Nanobody variants against a Burkholderiales ATPase with chaperone activity

The starting design was a 122-residue nanobody (VHH), modelled against a helical surface and an adjoining loop of a Burkholderiales ATPase with chaperone activity. Nothing was measured in the laboratory; all structures and outcomes were computed predictions.

Target sequence, possibly a single domain: MTSEFQIDIPASFMALYVPPGKIKPTLGQRELAARYELCEDLANLLTEKAANMQFTLGITEELVLAQCEAGLLAEPAVVTPDEARWVVCRLAELLQWPMYQLLQSPAAHTAR

Starting design: QVQLQESGGGLVQAGGSLRLSCTTSGFTGGIFALSWFRQAPGEEREFVGAILLEGGRTYYADSVKGRFTISRDNAKNTFYLQMNSLKTEDTAVYYCAAKAYSGTIDFLKSYWGQGTQVTVSS

This is the structural model for those sequences.
Amino acid sequence: MTSEFQIDIPASFMALYVPPGKIKPTLGQRELAARYELCEDLANLLTEKAANMQFTLGITEELVLAQCEAGLLAEPAVVTPDEARWVVCRLAELLQWPMYQLLQSPAAHTAR
Amino acid sequence: QVQLQESGGGLVQAGGSLRLSCTTSGFTGGIFALSWFRQAPGEEREFVGAILLEGGRTYYADSVKGRFTISRDNAKNTFYLQMNSLKTEDTAVYYCAAKAYSGTIDFLKSYWGQGTQVTVSS
């Protein structure tokens, strides 16, 4: 968290809870802050494991992020799909990895 | 060999309390999160609450906030669900579930216990 702000919720996270055509989130500030803190915690907890997985298994950053997202979405899921996507994008930012289309899988899309 | 074992279920009158336990074993990569779910007959499983092992932060469904508390005892590899002010609507089979680090390409794996019955009578 940057020092110029107290606990401020990032615009990217706020946007998850602002419906199309609206300007206010669907959650109150306390609940929204709790969801943000959960998602930020998840991203931070995953950094060491994600880096280790990349190094140990020798797989691409993109595949690591996709696997993290799949793991977050599998039951039991404590985050929504939008939150899971936010978490892995935040994870990529923390690791200084390129951003990817994290739910994009040629097999998943082309299996239709 | 990974195992999750629930215990502590039973029959209780409305307004009463119960404490459920979930004993964990075999998690060599470490547990990422432990959750409680419940399922009444004919209904889908419902999230009850969760704890993230690092930091100890807990999260609850709106229907149980203020009545249920999740805690842990790392020395005993046991997690608890303290249920207070029980209502008949809380009647269900309660499951603990874990997301654990694997160390394989499946990064996070999910595991479920067998469940323990909680019945709240009026």

Residues were numbered sequentially along each chain, not by an antibody convention. In the binder's CDR3, Phe107 lay among target Leu46, Lys49, Ala50, Met53, Gln67 and Cys68, while binder Lys99 hydrogen-bonded to the backbone of target Gly71, Ala74 and Pro76. Binder Phe32 in CDR1 and Leu52 in CDR2 covered target Leu42 and Leu45, and binder Arg57 and Tyr59 faced the acidic stretch from target Glu37 to Asp41. The binder's framework residues Phe37, Phe47 and Trp112 rested against the target loop from Glu75 to Val78.

Each trial applied one or two swaps to the working design, meaning the best binder up to that point, and was compared with it.

Trial 1. The variant with p.Glu54Ile and p.Phe107Met was predicted to bind the target worse. Binder Glu54 in CDR2 had rested on target Leu45, and the ring of binder Phe107 had filled the site between target Leu46 and Cys68. The variant could not be placed reliably. A flexible methionine may have filled that site less well than a flat ring, but the two swaps were not separated.

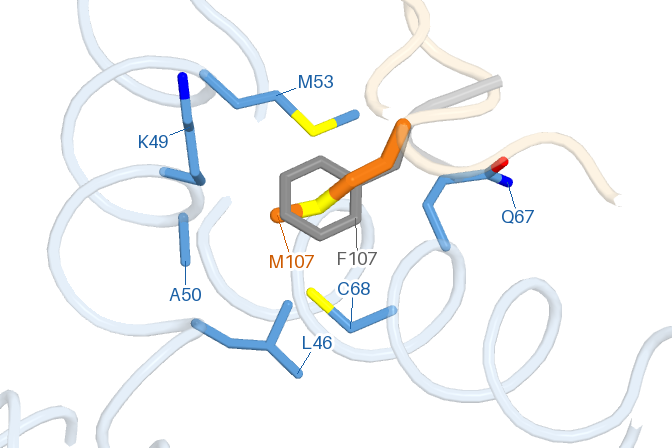
The p.Phe107Met swap, with the old side chain in gray, the new one in orange and target Leu46, Lys49, Ala50, Met53, Gln67 and Cys68 in blue. These views use one predicted model apiece and draw its polar contacts as dashes; the text counts only contacts that most of the models share.

Trial 2. The binder was altered by p.Ile105Pro and p.Asp106Lys, and its predicted grip was greatly loosened. In CDR3, Ile105 had packed against target Leu63 and Gln67, while binder Asp106 had only grazed the latter. No dependable pose emerged. Proline restricts the backbone and lysine reversed a charge, so either could have disturbed the loop carrying binder Phe107.

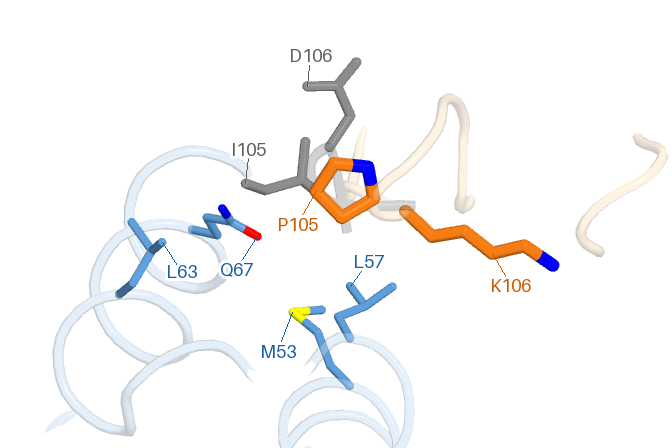
The p.Ile105Pro and p.Asp106Lys swaps with target Met53, Leu57, Leu63 and Gln67.

Trial 3. The computed effect of p.Arg57Ser with p.Ile105Leu on binding was about neutral. Binder Arg57 had formed salt bridges with target Glu37 and Asp41, whereas serine scarcely reached the aspartate. Binder Leu105 retained the contact with target Leu63 and met Ile59 in place of Gln67. The salt bridges appeared dispensable, unless the two swaps offset each other.

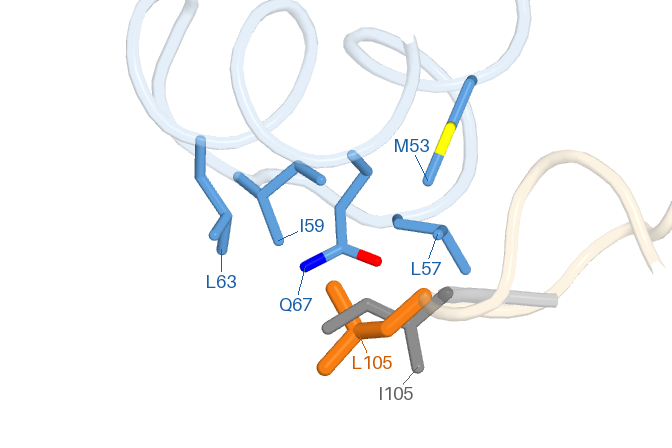
The p.Ile105Leu swap with target Met53, Leu57, Ile59, Leu63 and Gln67.

Trial 4. The p.Tyr101Gln variant, set against the working design, was predicted to be a roughly equivalent binder. Like the CDR3 tyrosine, glutamine lay against target Lys49, and it added a hydrogen bond there. Among other shifts, binder Arg45 gained a salt bridge to target Glu75 and binder Ile105 lost its packing with target Gln67. A ring therefore seemed unnecessary at position 101, although the swap was not kept.

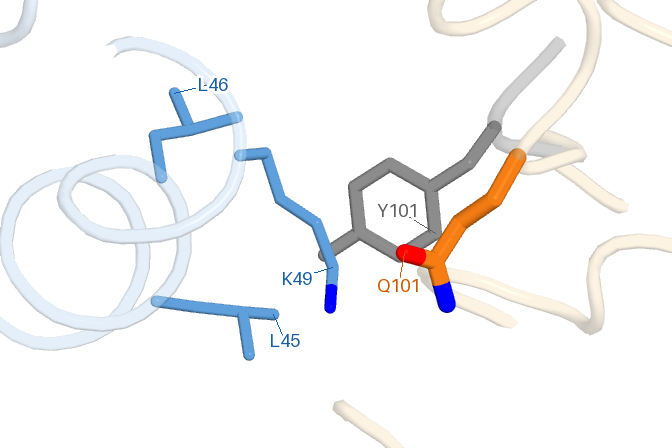
The p.Tyr101Gln swap beside target Leu45, Leu46 and Lys49.

Trial 5. For p.Tyr101Phe with p.Ile105Ser, the prediction was, in a word, worse. The first swap removed a hydroxyl near target Lys49, and the second put a small polar residue where isoleucine had met target Leu63 and Gln67. The new pose was uncertain. Lost hydrophobic bulk at binder position 105 was a plausible cause, but was not isolated.

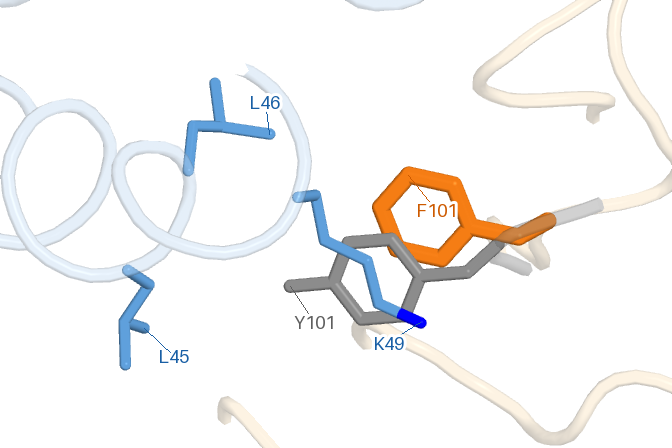
The p.Tyr101Phe swap beside target Leu45, Leu46 and Lys49.

Trial 6. The p.Arg57Asn variant was predicted to bind the target better and became the working design. This CDR2 residue exchanged its salt bridges with target Glu37 and Asp41 for a hydrogen bond to the aspartate. Binder Tyr59 gained packing against target Glu37, as did binder Asp62 against target Glu31. The compact amide may have left room for the tyrosine while keeping a polar contact that serine had been too short to make.

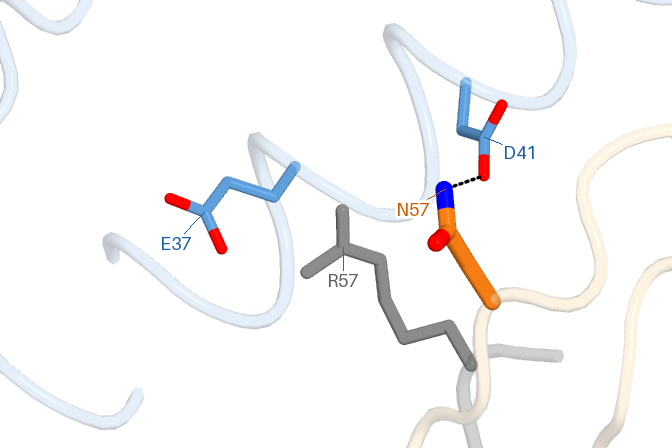
The p.Arg57Asn swap with target Glu37 and Asp41.

Trial 7. The binder was altered by p.Tyr59Leu, which loosened its modelled grip. The CDR2 tyrosine had lain along target Glu37, Leu38 and Asp41, hydrogen-bonding to the last. The leucine variant had no trustworthy placement. Leucine offers neither a broad ring face nor a hydroxyl, and either loss could have mattered on this partly polar helix.

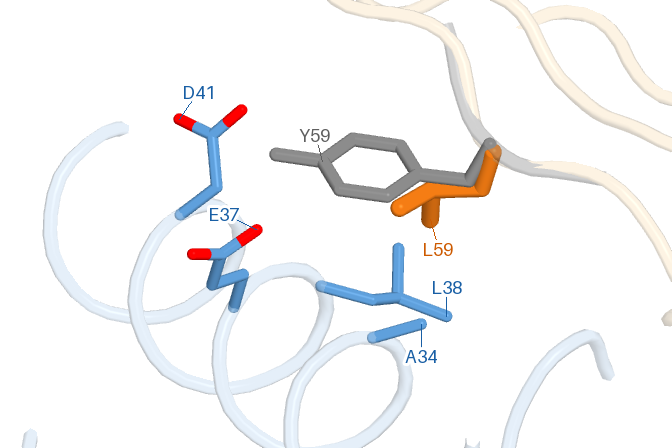
The p.Tyr59Leu variant laid onto the earlier design's pose, with target Ala34, Glu37, Leu38 and Asp41.

Trial 8. The effect of p.Gly103Ser on predicted binding was essentially neutral. Glycine and serine alike only brushed target Leu57 from CDR3, although binder Phe32 lost its packing with target Leu45. This peripheral position apparently accepted a small side chain without profiting from it, and glycine was retained.

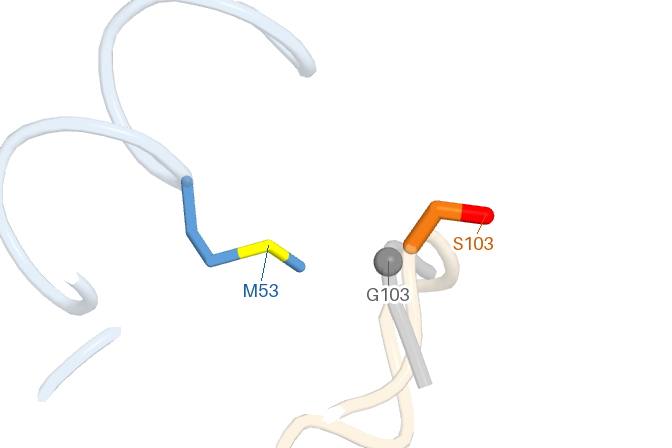
The p.Gly103Ser swap near target Met53.

Trial 9. The variant with p.Glu54Ile and p.Gly103Ala, compared with the working design, was a weaker predicted binder. Binder Glu54 had lightly touched target Leu45 and Lys49, and binder Gly103 had skimmed target Leu57; the new contacts could not be assigned. Because serine had been tolerated at 103, suspicion fell on the isoleucine, which removed a negative charge near the target lysine. That swap had not been tested alone, however.

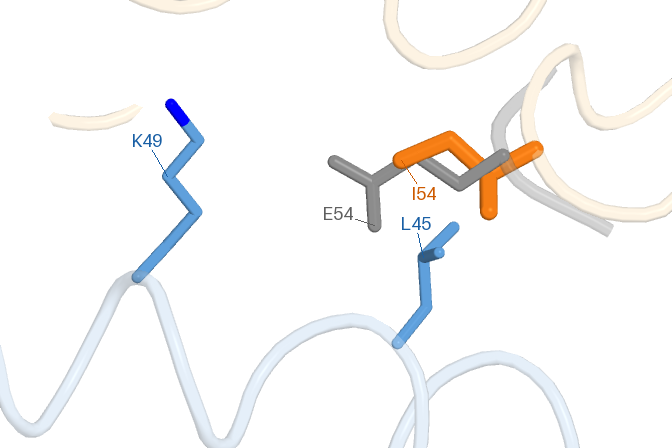
The p.Glu54Ile swap with target Leu45 and Lys49.

Trial 10. The prediction for p.Phe107His was, in short, far worse. Phenylalanine had spanned target Leu46, Lys49, Ala50, Met53, Gln67 and Cys68, and with histidine the binder found no convincing position. Histidine is also aromatic but is smaller and more polar, so this single swap suggested that the site needed a large nonpolar occupant.

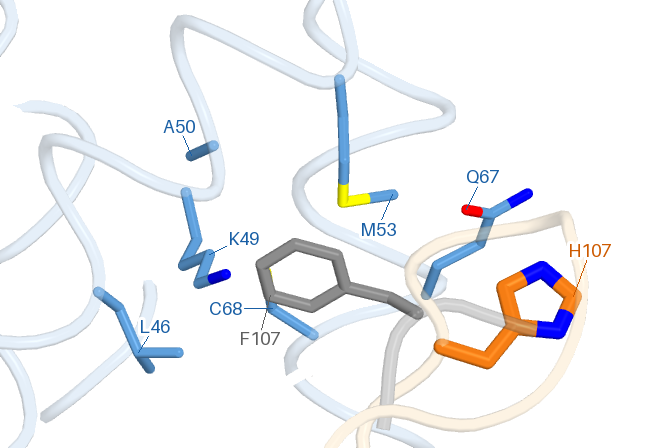
The p.Phe107His swap among target Leu46, Lys49, Ala50, Met53, Gln67 and Cys68.

Trial 11. The variant with p.Gly55Asn and p.Tyr59Phe was predicted to bind better, and both CDR2 swaps were carried forward. Binder Asn55 lightly touched target Asp41 and Leu45, where glycine had grazed only the leucine. Binder Phe59 lost the hydrogen bond to target Asp41 but kept the ring's packing, and binder Leu52 gained contact with target Leu38. Read alongside trial 7, this suggested that the ring mattered more than its hydroxyl, though neither swap could be credited alone.

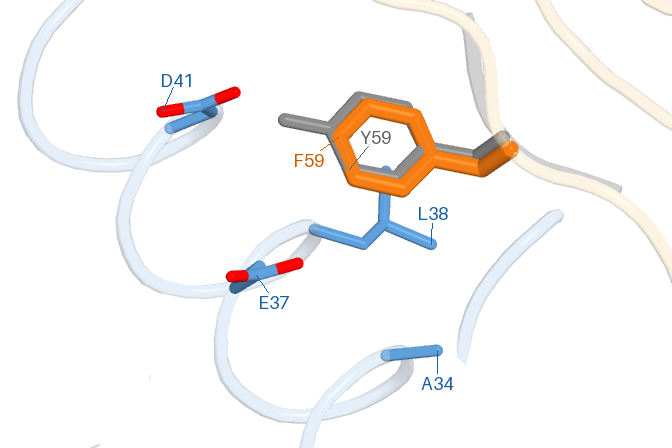
The p.Tyr59Phe swap with target Ala34, Glu37, Leu38 and Asp41.

Trial 12. The binder was altered by p.Tyr101Asp, and its computed hold on the target was weakened. Aspartate kept the packing against target Lys49 and added a salt bridge to it, while binder Ser110 gained a hydrogen bond to the backbone of target Glu75. However, binder Phe107 lost packing with target Gln67, as did binder Asp62 with target Glu31. The new ion pair may not have repaid the cost of drawing a carboxylate partly out of water.

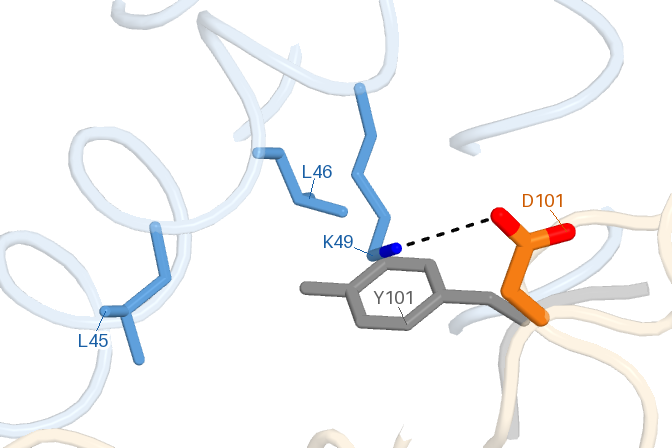
The p.Tyr101Asp swap beside target Leu45, Leu46 and Lys49.

Trial 13. The predicted effect of p.Gly30Ser with p.Phe59Tyr on binding was positive, and both entered the working design. Position 30 in CDR1 made no persistent target contact before or after. The restored tyrosine kept the ring's packing and hydrogen-bonded to target Asp41 and the backbone of target Glu37. Among other shifts, binder Asn55 settled onto target Leu45 and binder Leu52 left target Leu38. The hydroxyl may have helped, but an indirect effect of the serine could not be excluded.

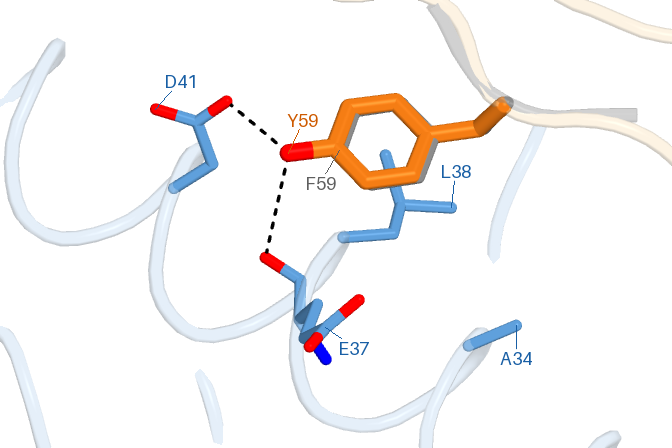
The p.Phe59Tyr swap with target Ala34, Glu37, Leu38 and Asp41.

Trial 14. The p.Tyr59Gln variant, set against the working design, was predicted to be a much weaker binder. Tyrosine had both packed and hydrogen-bonded along target Glu37 to Asp41, whereas glutamine yielded no reliable pose. Since both leucine and a polar amide had fallen short here, the rigid aromatic surface was probably the important feature.

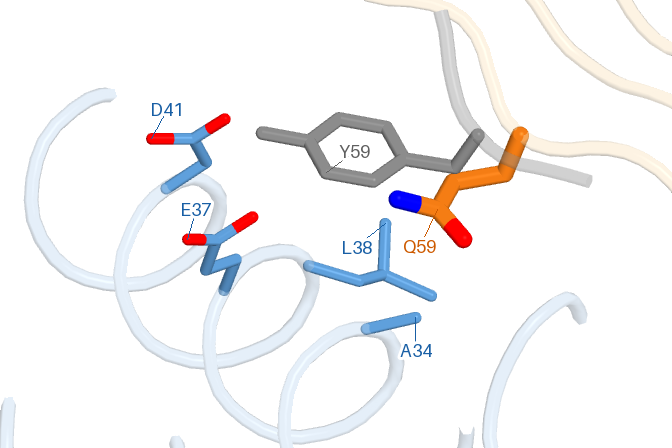
The p.Tyr59Gln swap with target Ala34, Glu37, Leu38 and Asp41.

Trial 15. For p.Leu53Pro, predicted binding was, in a word, better, and the swap was kept. Neither residue made a lasting target contact from this CDR2 position. Binder Phe32 gained packing with target Leu72 and binder Phe37 with target Val78. Meanwhile, binder Asn55 lost packing with target Leu45, and binder Tyr59 and Ser110 lost hydrogen bonds to the target backbone. These mixed changes did not explain the gain; proline may have steadied the loop in a favorable shape.

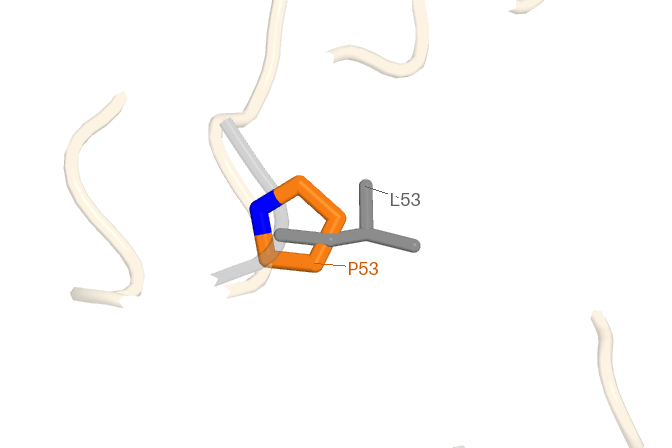
The p.Leu53Pro swap, with no target residue near enough to be drawn.

Trial 16. The p.Ser110His variant was predicted to bind about as well as the working design and was not adopted. The CDR3 serine had only skirted target Gly71, Ala74, Glu75 and Pro76, and histidine packed against all but the glutamate. Losses elsewhere, including those of binder Phe32 with target Leu45 and binder Phe37 with target Val78, may have cancelled any benefit.

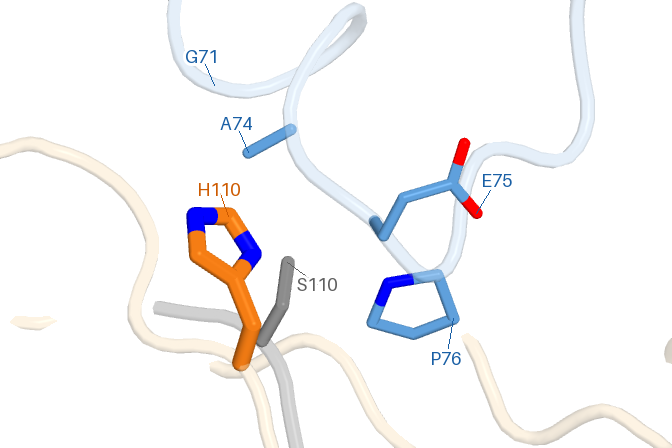
The p.Ser110His swap with target Gly71, Ala74, Glu75 and Pro76.

Trial 17. The binder was altered by p.Leu52Ile and p.Thr104Val, and its predicted grip was sharply loosened. Binder Leu52 had covered target Asp41, Leu42 and Leu45, but isoleucine reached only the last. In CDR3, valine lost threonine's faint contacts with target Met53 and Leu57. Binder Phe107 also lost packing with target Leu46 and Lys49, and binder Ile105 with target Gln67. Isoleucine branches closer to the backbone and may have fitted the helix poorly, although valine could have shared the blame.

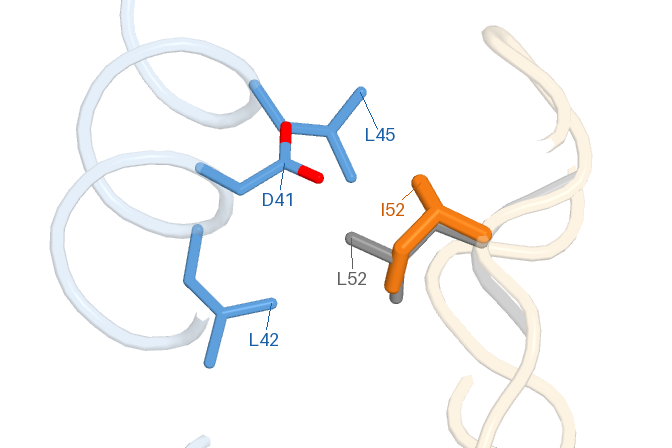
The p.Leu52Ile swap with target Asp41, Leu42 and Leu45.

Trial 18. The effect of p.Tyr101Glu on modelled binding was negative. Tyrosine had rested on target Leu46 and Lys49, and glutamate replaced that packing with a salt bridge to the lysine. Binder Phe32 and Lys99 both lost packing with target Leu72, although binder Leu108 gained it with target Leu46 and Cys68. As with aspartate, a complementary charge seemed a poor substitute for an uncharged side chain.

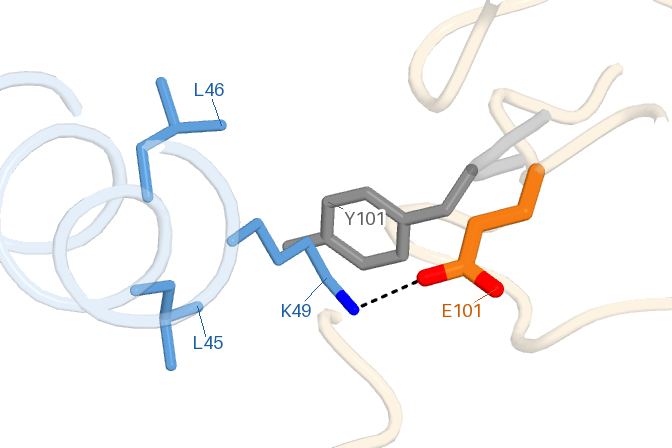
The p.Tyr101Glu swap beside target Leu45, Leu46 and Lys49.

The highest-ranked design was that of trial 15, which differed from the start by p.Gly30Ser, p.Leu53Pro, p.Gly55Asn and p.Arg57Asn. It was predicted to bind far better than the starting design, and its interface was modelled with confidence.

Final design: QVQLQESGGGLVQAGGSLRLSCTTSGFTGSIFALSWFRQAPGEEREFVGAILPENGNTYYADSVKGRFTISRDNAKNTFYLQMNSLKTEDTAVYYCAAKAYSGTIDFLKSYWGQGTQVTVSS

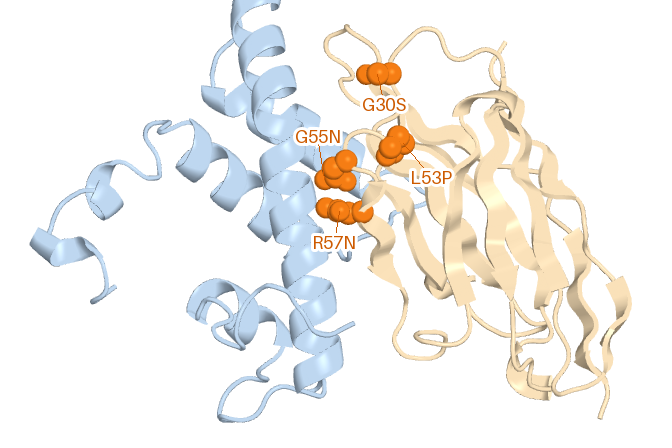
The whole final complex, with the target in pale blue, the binder in pale orange and side chains that differ from the start as orange spheres.

Overall, the predictions favored a hydrophobic center on the target helices: binder Phe107 between target Leu46, Met53 and Cys68, and binder Phe32 and Leu52 over target Leu42 and Leu45. At the acidic edge, they favored an aromatic residue at binder position 59 and asparagine over arginine at 57, with binder Asn55, Asn57 and Tyr59 all hydrogen-bonding to target Asp41 in the final model. Proline was preferred to leucine at binder position 53, while isoleucine or leucine appeared acceptable at 105, and tyrosine or glutamine at 101. Binder Lys99 and the framework aromatics held the target loop around Pro76, but were never varied.

The predictions disfavored histidine at binder position 107, leucine or glutamine at 59, and acidic residues at 101 despite their salt bridges. Paired swaps cast less certain doubt on isoleucine at 52 or 54, valine at 104, proline or serine at 105, lysine at 106 and methionine at 107. Against this target, close nonpolar packing bordered by neutral hydrogen-bonding groups was predicted to serve better than added charge pairs.